User: The target is a DUF4404 family protein from Alphaproteobacteria: MDRIELLAAINLLAQRLDHQPDDLHEVHFKVKELLDELRATGMPLPDDLVEFEKKLDQRVEGEPE
The starting design is an antibody Fv: VH: QVQLVQSGAEVKKPGASVKVSCKASGYTFSKYPVHWVRQAPGQGLEWMGYINTQFDMTKYNEKFKGKATMTSDTSASTAYMELSSLRSDDTAVYYCARSQFLLHSLDYWGQGTTVTVSS VL: DIVMTQSPSTLSASVGDRVTITCKASQSILLFLAWYQQKPGKAPKLLISDASTLQSGVPSRFSGSGSGTEFTLTISSLQPDDFATYFCQQKFDKPLTFGQGTKLEIK

The predicted pose of the binder on its target:
Amino acid sequence: MDRIELLAAINLLAQRLDHQPDDLHEVHFKVKELLDELRATGMPLPDDLVEFEKKLDQRVEGEPE
Amino acid sequence: QVQLVQSGAEVKKPGASVKVSCKASGYTFSKYPVHWVRQAPGQGLEWMGYINTQFDMTKYNEKFKGKATMTSDTSASTAYMELSSLRSDDTAVYYCARSQFLLHSLDYWGQGTTVTVSS
Amino acid sequence: DIVMTQSPSTLSASVGDRVTITCKASQSILLFLAWYQQKPGKAPKLLISDASTLQSGVPSRFSGSGSGTEFTLTISSLQPDDFATYFCQQKFDKPLTFGQGTKLEIK
Repeated sequence: MDRIELLAAINLLAQRLDHQPDDLHEVHFKVKELLDELRATGMPLPDDLVEFEKKLDQRVEGEPE
Repeated sequence: QVQLVQSGAEVKKPGASVKVSCKASGYTFSKYPVHWVRQAPGQGLEWMGYINTQFDMTKYNEKFKGKATMTSDTSASTAYMELSSLRSDDTAVYYCARSQFLLHSLDYWGQGTTVTVSS
Repeated sequence: DIVMTQSPSTLSASVGDRVTITCKASQSILLFLAWYQQKPGKAPKLLISDASTLQSGVPSRFSGSGSGTEFTLTISSLQPDDFATYFCQQKFDKPLTFGQGTKLEIK
């Protein structure tokens, strides 16, 4: 996946949580996989994407599975 | 249909504050960040920042930190931008616009709010 | 900050002409570029996203190309409705930045 496609995929996963909040752990797992792919490109992650990862991590830590 | 409607024109004296509103309709407000863009008379466009209410994220252009404060009221589907300590060079049209998260193309724009600062 | 430089600053052309506006980035922005049209007294309108993707409702005479540091907006056959100022915008990194604008004047 190129960088635009990876960002678009992350955006779609983020939008999914708004109407399907029970999918949090699945979305978190998929976002982490896409972030790993972005990191593997060697380009720096945008700071708002890093902040989004932190926000998502915090939500998962607060939810029972 | 997606629509952003901004509050009306403002005339202010130097040192005052102004709060511009941007009411959204036709879409789920929290899913799409709201950006603020200014245009001084006869000048180009300047990005001021965005607010994403879904994930409680706010990003400012460093140039406008301390000048602009962006907030929102999700229950009213409304974004706000407050400008403090107004100076004559804050005279501009201020636009709100939305984007998809992370994909910062500004696909729908408000009509603009003219803020005039004169003594 | 990524500086976006447009050329020309002003362009005069006739109805039916093919016109090209260039936007250069101070560093590579890959395909993360958008084009906007602004008519006097109006908000900007998104024409093209991701360098070449035409937005819904935008006439097919508009096209975008380029990658990296150099991008073009082309109008294949200029119409009277195309009198406007055109802005490029990089969406690669914050702050988001715009070109200074190209004013298209129709003879």
How does it sit on the target?

Advisor: The structures are computer models, and every binding effect is predicted from them, not measured. Binder residues carry VH or VL, numbered sequentially along each chain.

The Fv lies against the target's helices. In CDR-H3, VH F101, L102 and L103 cover target L7, A8, I10, L49 and F52. In CDR-H2, VH Q54, F55 and M57 reach from target A14 and D18 across to F52 and K55. VH Y50, VH H104 and VL K94 surround target D48, while VL L31, F32 and D50 meet target I4.

User: Each round is compared with the parent, the best design so far. Does binding rise after VH Q100→L and VH F101→S?

Advisor: No, predicted binding falls sharply. In the parent's CDR-H3, VH Q100 only grazes target N11 and Q15, while VH F101 rests on target F52 and hydrogen-bonds to N11 through its backbone. The variant cannot be placed reliably. Losing the aromatic ring may matter, but the two edits are not separated.

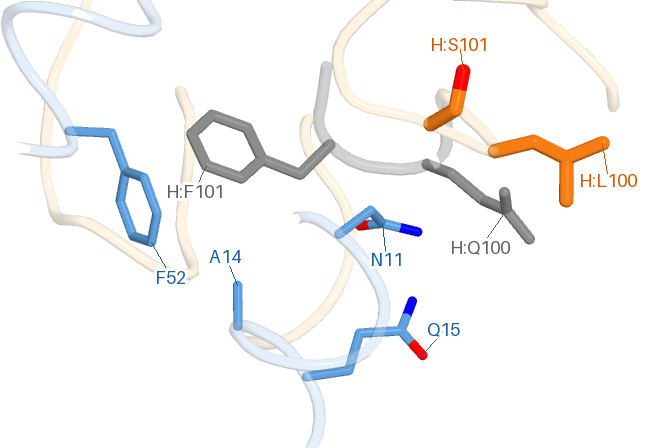
VH F101→S and VH Q100→L overlaid on the parent's pose, with old side chains gray, new ones orange, and target N11, A14, Q15 and F52 blue. Each close-up shows one of several predicted models, with close polar atoms joined by dashes; some don't hold up in repeat predictions, and the text doesn't count them.

User: After VH Q54→H and VL D50→I, does binding go down?

Advisor: Yes, it is predicted to go far down. VH Q54 hydrogen-bonds to the backbone of target A14, lies against D18 and bonds to R59 through its own backbone. VL D50, in CDR-L2, touches target I4. No dependable pose emerges. Histidine may lack glutamine's reach, though either edit could be responsible.

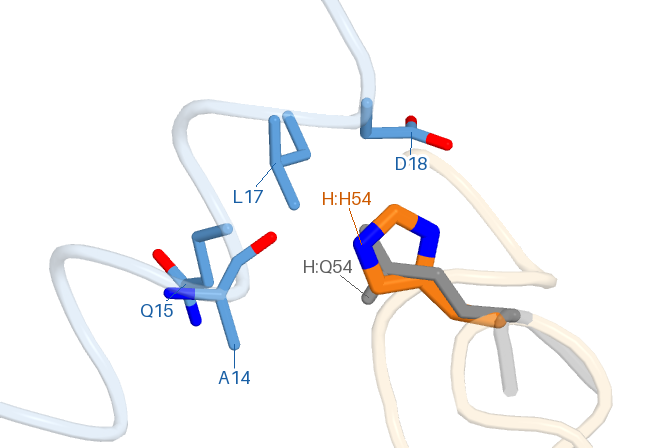
VH Q54→H overlaid on the parent's pose, near target A14 and D18.

User: Does the VL L31→W variant bind less or more avidly than the parent?

Advisor: Less avidly, by prediction. This CDR-L1 leucine sits against target I4, an aliphatic pairing. Tryptophan may be too bulky there, but its placement is uncertain.

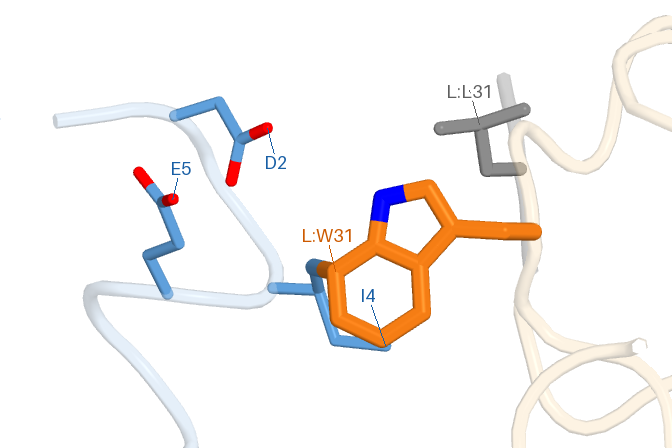
VL L31→W beside target D2, I4 and E5.

User: Claim: VH F55→R with VH Q100→N makes a better binder than the parent. Agree or disagree?

Advisor: Disagree; it is predicted to bind far worse. The VH F55 ring nestles among target A14, F52 and R59, whereas VH Q100 makes only glancing contact. The variant has no trustworthy pose. Arginine would bring positive charge to a largely nonpolar spot beside target R59, a plausible cost, although the other edit may contribute.

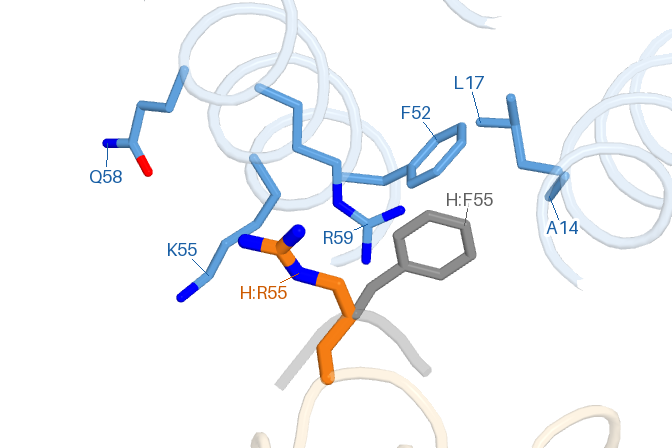
VH F55→R overlaid on the parent's pose, among target A14, F52 and R59.

User: After VH F55→G, does the binder attach better than before?

Advisor: No, it is expected to attach much less well, and its position is unresolved. Glycine removes the ring that meets target A14, F52 and R59, and may also loosen CDR-H2. As a lone edit, it points to the phenylalanine itself as important.

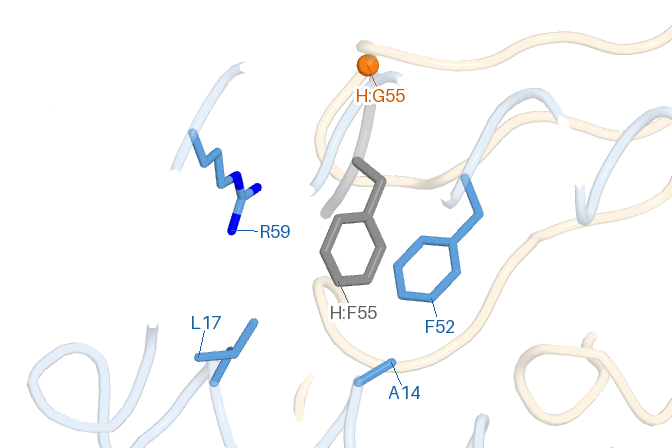
VH F55→G overlaid on the parent's pose, with target A14, L17, F52 and R59.

User: What happens to binding with VH V34→I and VH F55→Y?

Advisor: Predicted binding deteriorates greatly, with no clear bound arrangement. VH V34, in CDR-H1, has no lasting target contact. Tyrosine keeps the ring at VH 55 but adds a hydroxyl, which may be hard to bury near target A14 and F52. The larger isoleucine could instead disturb the loop's support.

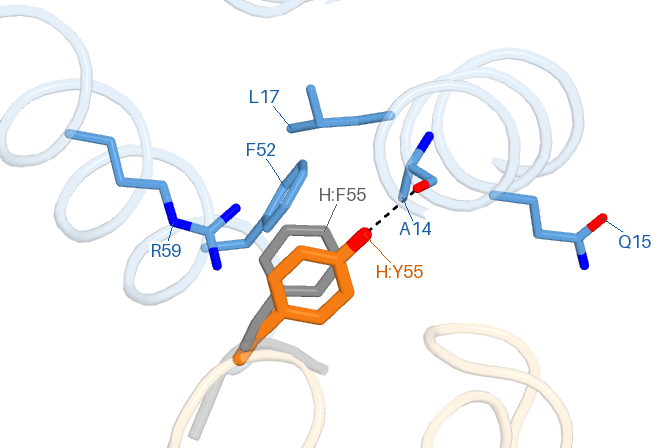
VH F55→Y near target A14, L17, F52 and R59.

User: Determine whether binding rises after VL F32→Y.

Advisor: No, it stays about flat in the prediction, so the starting design remains the parent. Either ring in this CDR-L1 position lies against target R3, I4 and L7, and tyrosine adds a hydrogen bond to R3. Elsewhere, VL D93 approaches the like-charged target D47 and VH Q54 loses its packing against target D18, which may cancel the gain.

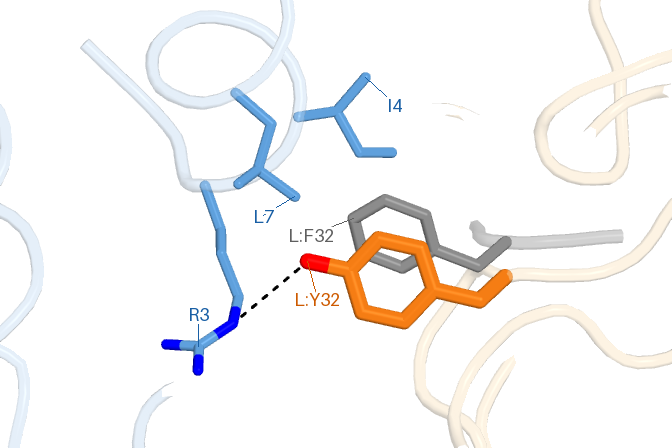
VL F32→Y with target R3, I4 and L7.

User: After VH N52→L and VH T58→I, does binding go down?

Advisor: No, predicted binding goes up instead, and both edits enter the parent. Neither CDR-H2 position holds a target contact before or after. Elsewhere, VH Q100 gains hydrogen bonds to target N11 and Q15, and the VH F55 backbone gains one to target K55. The VH D56 salt bridge to target K55 disappears, as does the VH F101 backbone bond to target N11. The loops may settle differently, but neither edit can be credited alone.

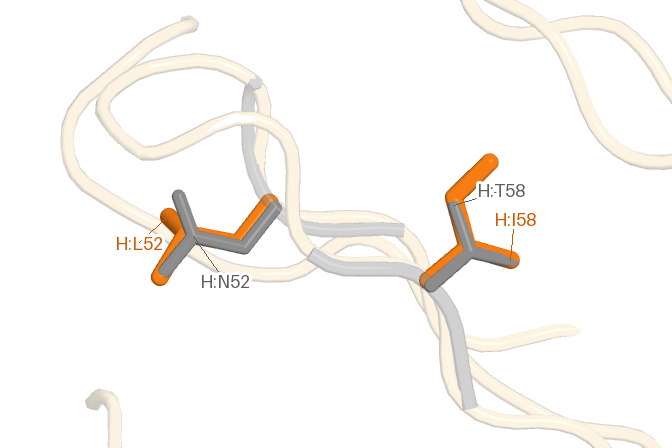
VH N52→L and VH T58→I, with no target residue close enough to draw.

User: Does the variant with VH Q54→K and VH Q100→E bind less or more avidly?

Advisor: Far less avidly, as modelled. In the parent, VH Q54 bonds to the target A14 backbone, and VH Q100 to target N11 and Q15. Both neutral amides become charged, and the new contacts cannot be determined. Glutamate also lacks glutamine's hydrogen-bond donor, which could matter here.

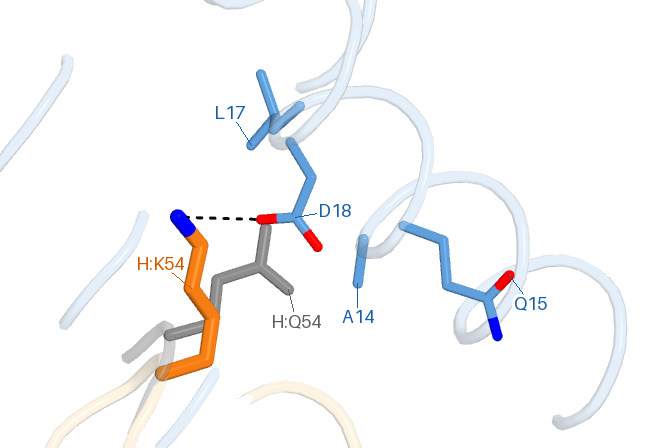
VH Q54→K beside target A14, Q15, L17 and D18.

User: Claim: VH Q54→K alone beats the parent. Agree or disagree?

Advisor: Disagree; computed binding is far worse, so this edit is harmful even without the glutamate. With no reliable pose, the fate of the bonds to target A14 and R59 is unknown. Lysine may fit this site less well than a neutral amide.

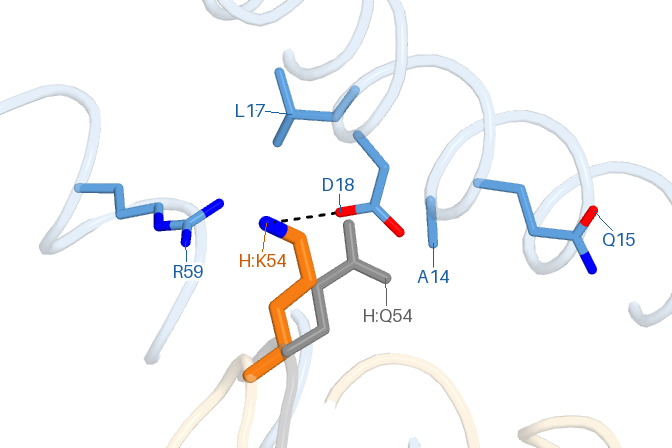
VH Q54→K with target A14, D18 and R59.

User: After VH L103→F, does the binder attach better?

Advisor: No, it is predicted to attach far less well. The CDR-H3 leucine fits against target L7 and A8, whereas the variant finds no convincing placement. Both side chains are hydrophobic, so the larger, flat ring probably has an unsuitable shape for this helix surface.

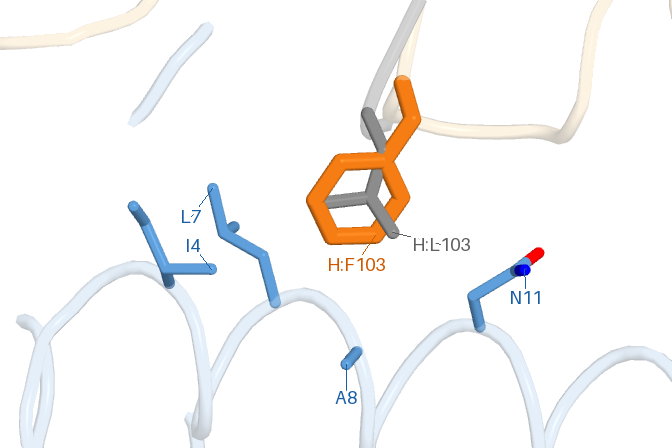
VH L103→F near target I4, L7, A8 and N11.

User: What happens when the binder carries VL L31→I?

Advisor: Binding is expected to deteriorate. Isoleucine still touches target I4, as leucine does, but the distant VH F55 backbone bond to target K55 is lost. The local contacts do not explain the decline.

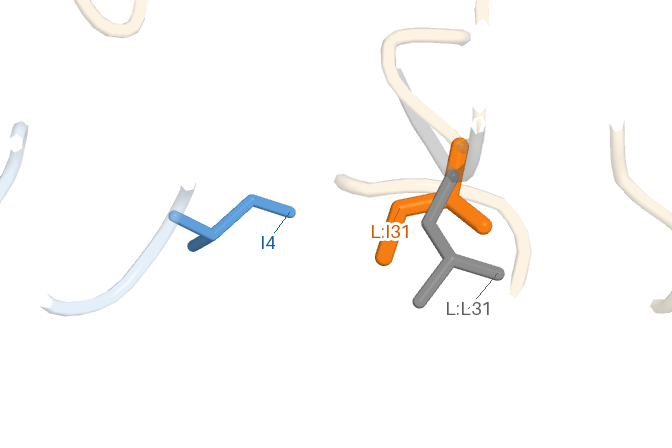
VL L31→I beside target I4.

User: Does binding rise after VL L30→D?

Advisor: Yes, predicted binding rises, and the edit joins the parent. Leucine in this CDR-L1 position leans on target M43, while aspartate only brushes M43 and R3. A negative charge near that arginine may be worth more than the lost hydrophobic contact.

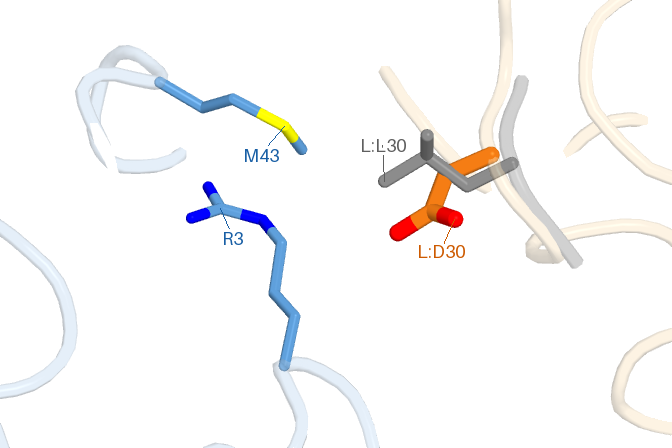
VL L30→D with target R3 and M43.

User: On this parent, does binding go down after VH Q54→K?

Advisor: Yes, modelled binding goes down. Lysine keeps the hydrogen bonds to target A14 and R59, still lies against D18, and even adds a salt bridge to it. The contacts therefore do not explain the loss. Perhaps stripping water from the charge costs more than the bridge returns.

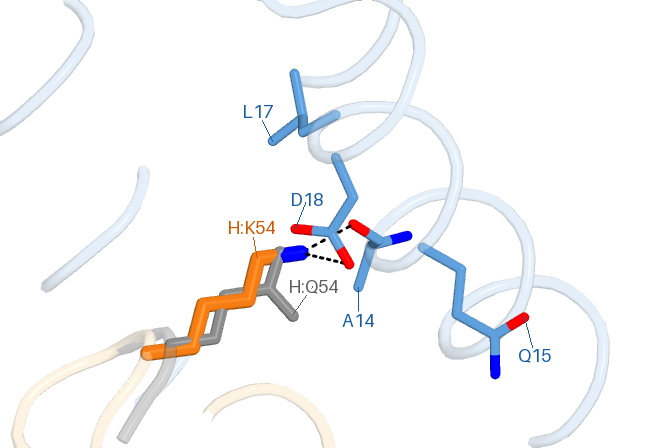
VH Q54→K near target A14, Q15, L17 and D18.

User: With VH Y32→H and VH K59→N, is the target bound less or more avidly?

Advisor: Much less avidly, by prediction. VH Y32, in CDR-H1, skims target Q15, and histidine holds no contact. VH K59, in CDR-H2, forms salt bridges with target D47 and E51 and rests against D48, while asparagine scarcely reaches D48 and E51. VL K94 also loses its bridge to target D48. Weaker pairing with this acidic patch is a likely cause, though the edits are not tested apart.

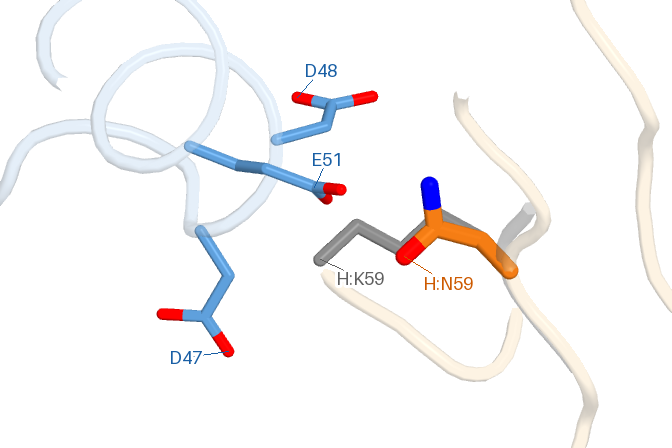
VH K59→N beside target D47, D48 and E51.

User: Claim: VH M57→D binds better than the parent. Agree or disagree?

Advisor: Disagree; predicted binding is much worse. Methionine stretches across target D48, E51 and F52. The variant has no settled pose, but a short acid would presumably lose that packing and repel the two target carboxylates.

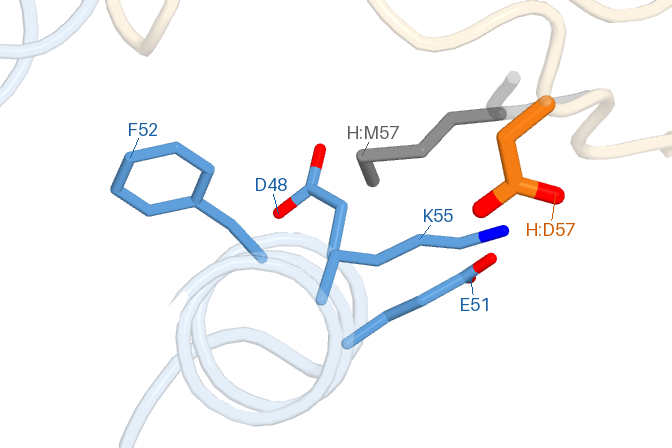
VH M57→D overlaid on the parent's pose, near target D48, E51, F52 and K55.

User: After VH T53→A, does the binder attach better than before?

Advisor: Yes, it is predicted to attach better, and the edit is carried forward. Neither residue at this CDR-H2 position keeps contact with the target, and the VH D56 backbone bond to target K55 is lost. The contacts leave the gain unexplained, although a smaller side chain might let the loop relax.

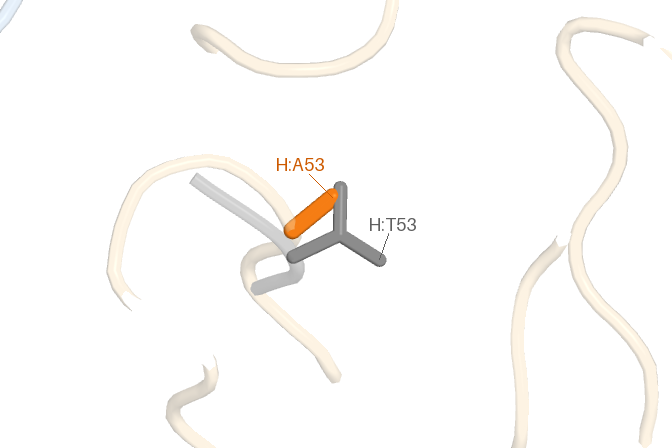
VH T53→A, with no target residue near enough to show.

User: What happens to binding with VH Y50→M and VH M57→K?

Advisor: Computed binding deteriorates severely. VH Y50, in CDR-H2, touches and hydrogen-bonds to target D48, and VH M57 covers target D48, E51, F52 and K55. The variant's contacts are uncertain. Methionine lacks tyrosine's hydroxyl, and lysine may sit poorly by target F52 and K55 despite the nearby acids. Either edit could account for the loss.

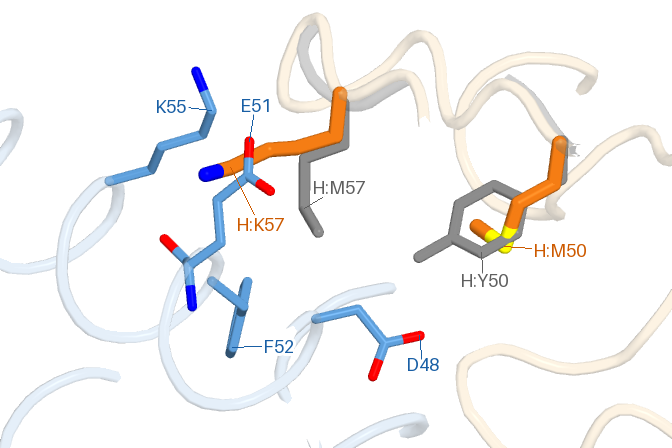
VH M57→K and VH Y50→M overlaid on the parent's pose, with target D48, E51, F52 and K55.

User: Which design is best overall?

Advisor: The one carrying VH N52→L, VH T53→A, VH T58→I and VL L30→D. It is predicted to bind far better than the start, with a confidently modelled interface in which VL D30 forms a salt bridge with target R3.

Its sequence is: VH: QVQLVQSGAEVKKPGASVKVSCKASGYTFSKYPVHWVRQAPGQGLEWMGYILAQFDMIKYNEKFKGKATMTSDTSASTAYMELSSLRSDDTAVYYCARSQFLLHSLDYWGQGTTVTVSS VL: DIVMTQSPSTLSASVGDRVTITCKASQSIDLFLAWYQQKPGKAPKLLISDASTLQSGVPSRFSGSGSGTEFTLTISSLQPDDFATYFCQQKFDKPLTFGQGTKLEIK

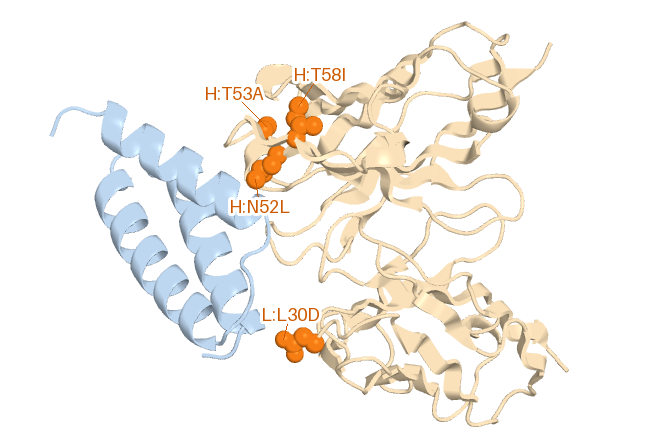
The whole final complex, with the target pale blue, the binder pale orange and side chains that differ from the start as orange spheres.

User: What does this target want from a binder?

Advisor: The predictions favor a closely fitted hydrophobic center: aromatic VH F55 and F101 and flexible VH M57 around target F52, with leucines at VH 102 and 103 against target L7. Near target I4, they prefer leucine at VL 31 and accept phenylalanine or tyrosine at VL 32.

Around that center, they favor neutral amides at VH 54 and 100, facing target A14, N11 and Q15. The acidic target D47 and D48 are met by positive VH K59 and VL K94 and by hydrogen bonds from VH Y50 and H104, while target R3 suits an acid at VL 30. Several of these preferences rest only on contacts or paired edits.

They disfavor removing the VH F55 ring, enlarging VH L103, and placing an acid at VH 57 or lysine at VH 54, even when a salt bridge appears. The predicted gains come from keeping the central side chains while adjusting the rim and the CDR-H2 positions that do not touch the target.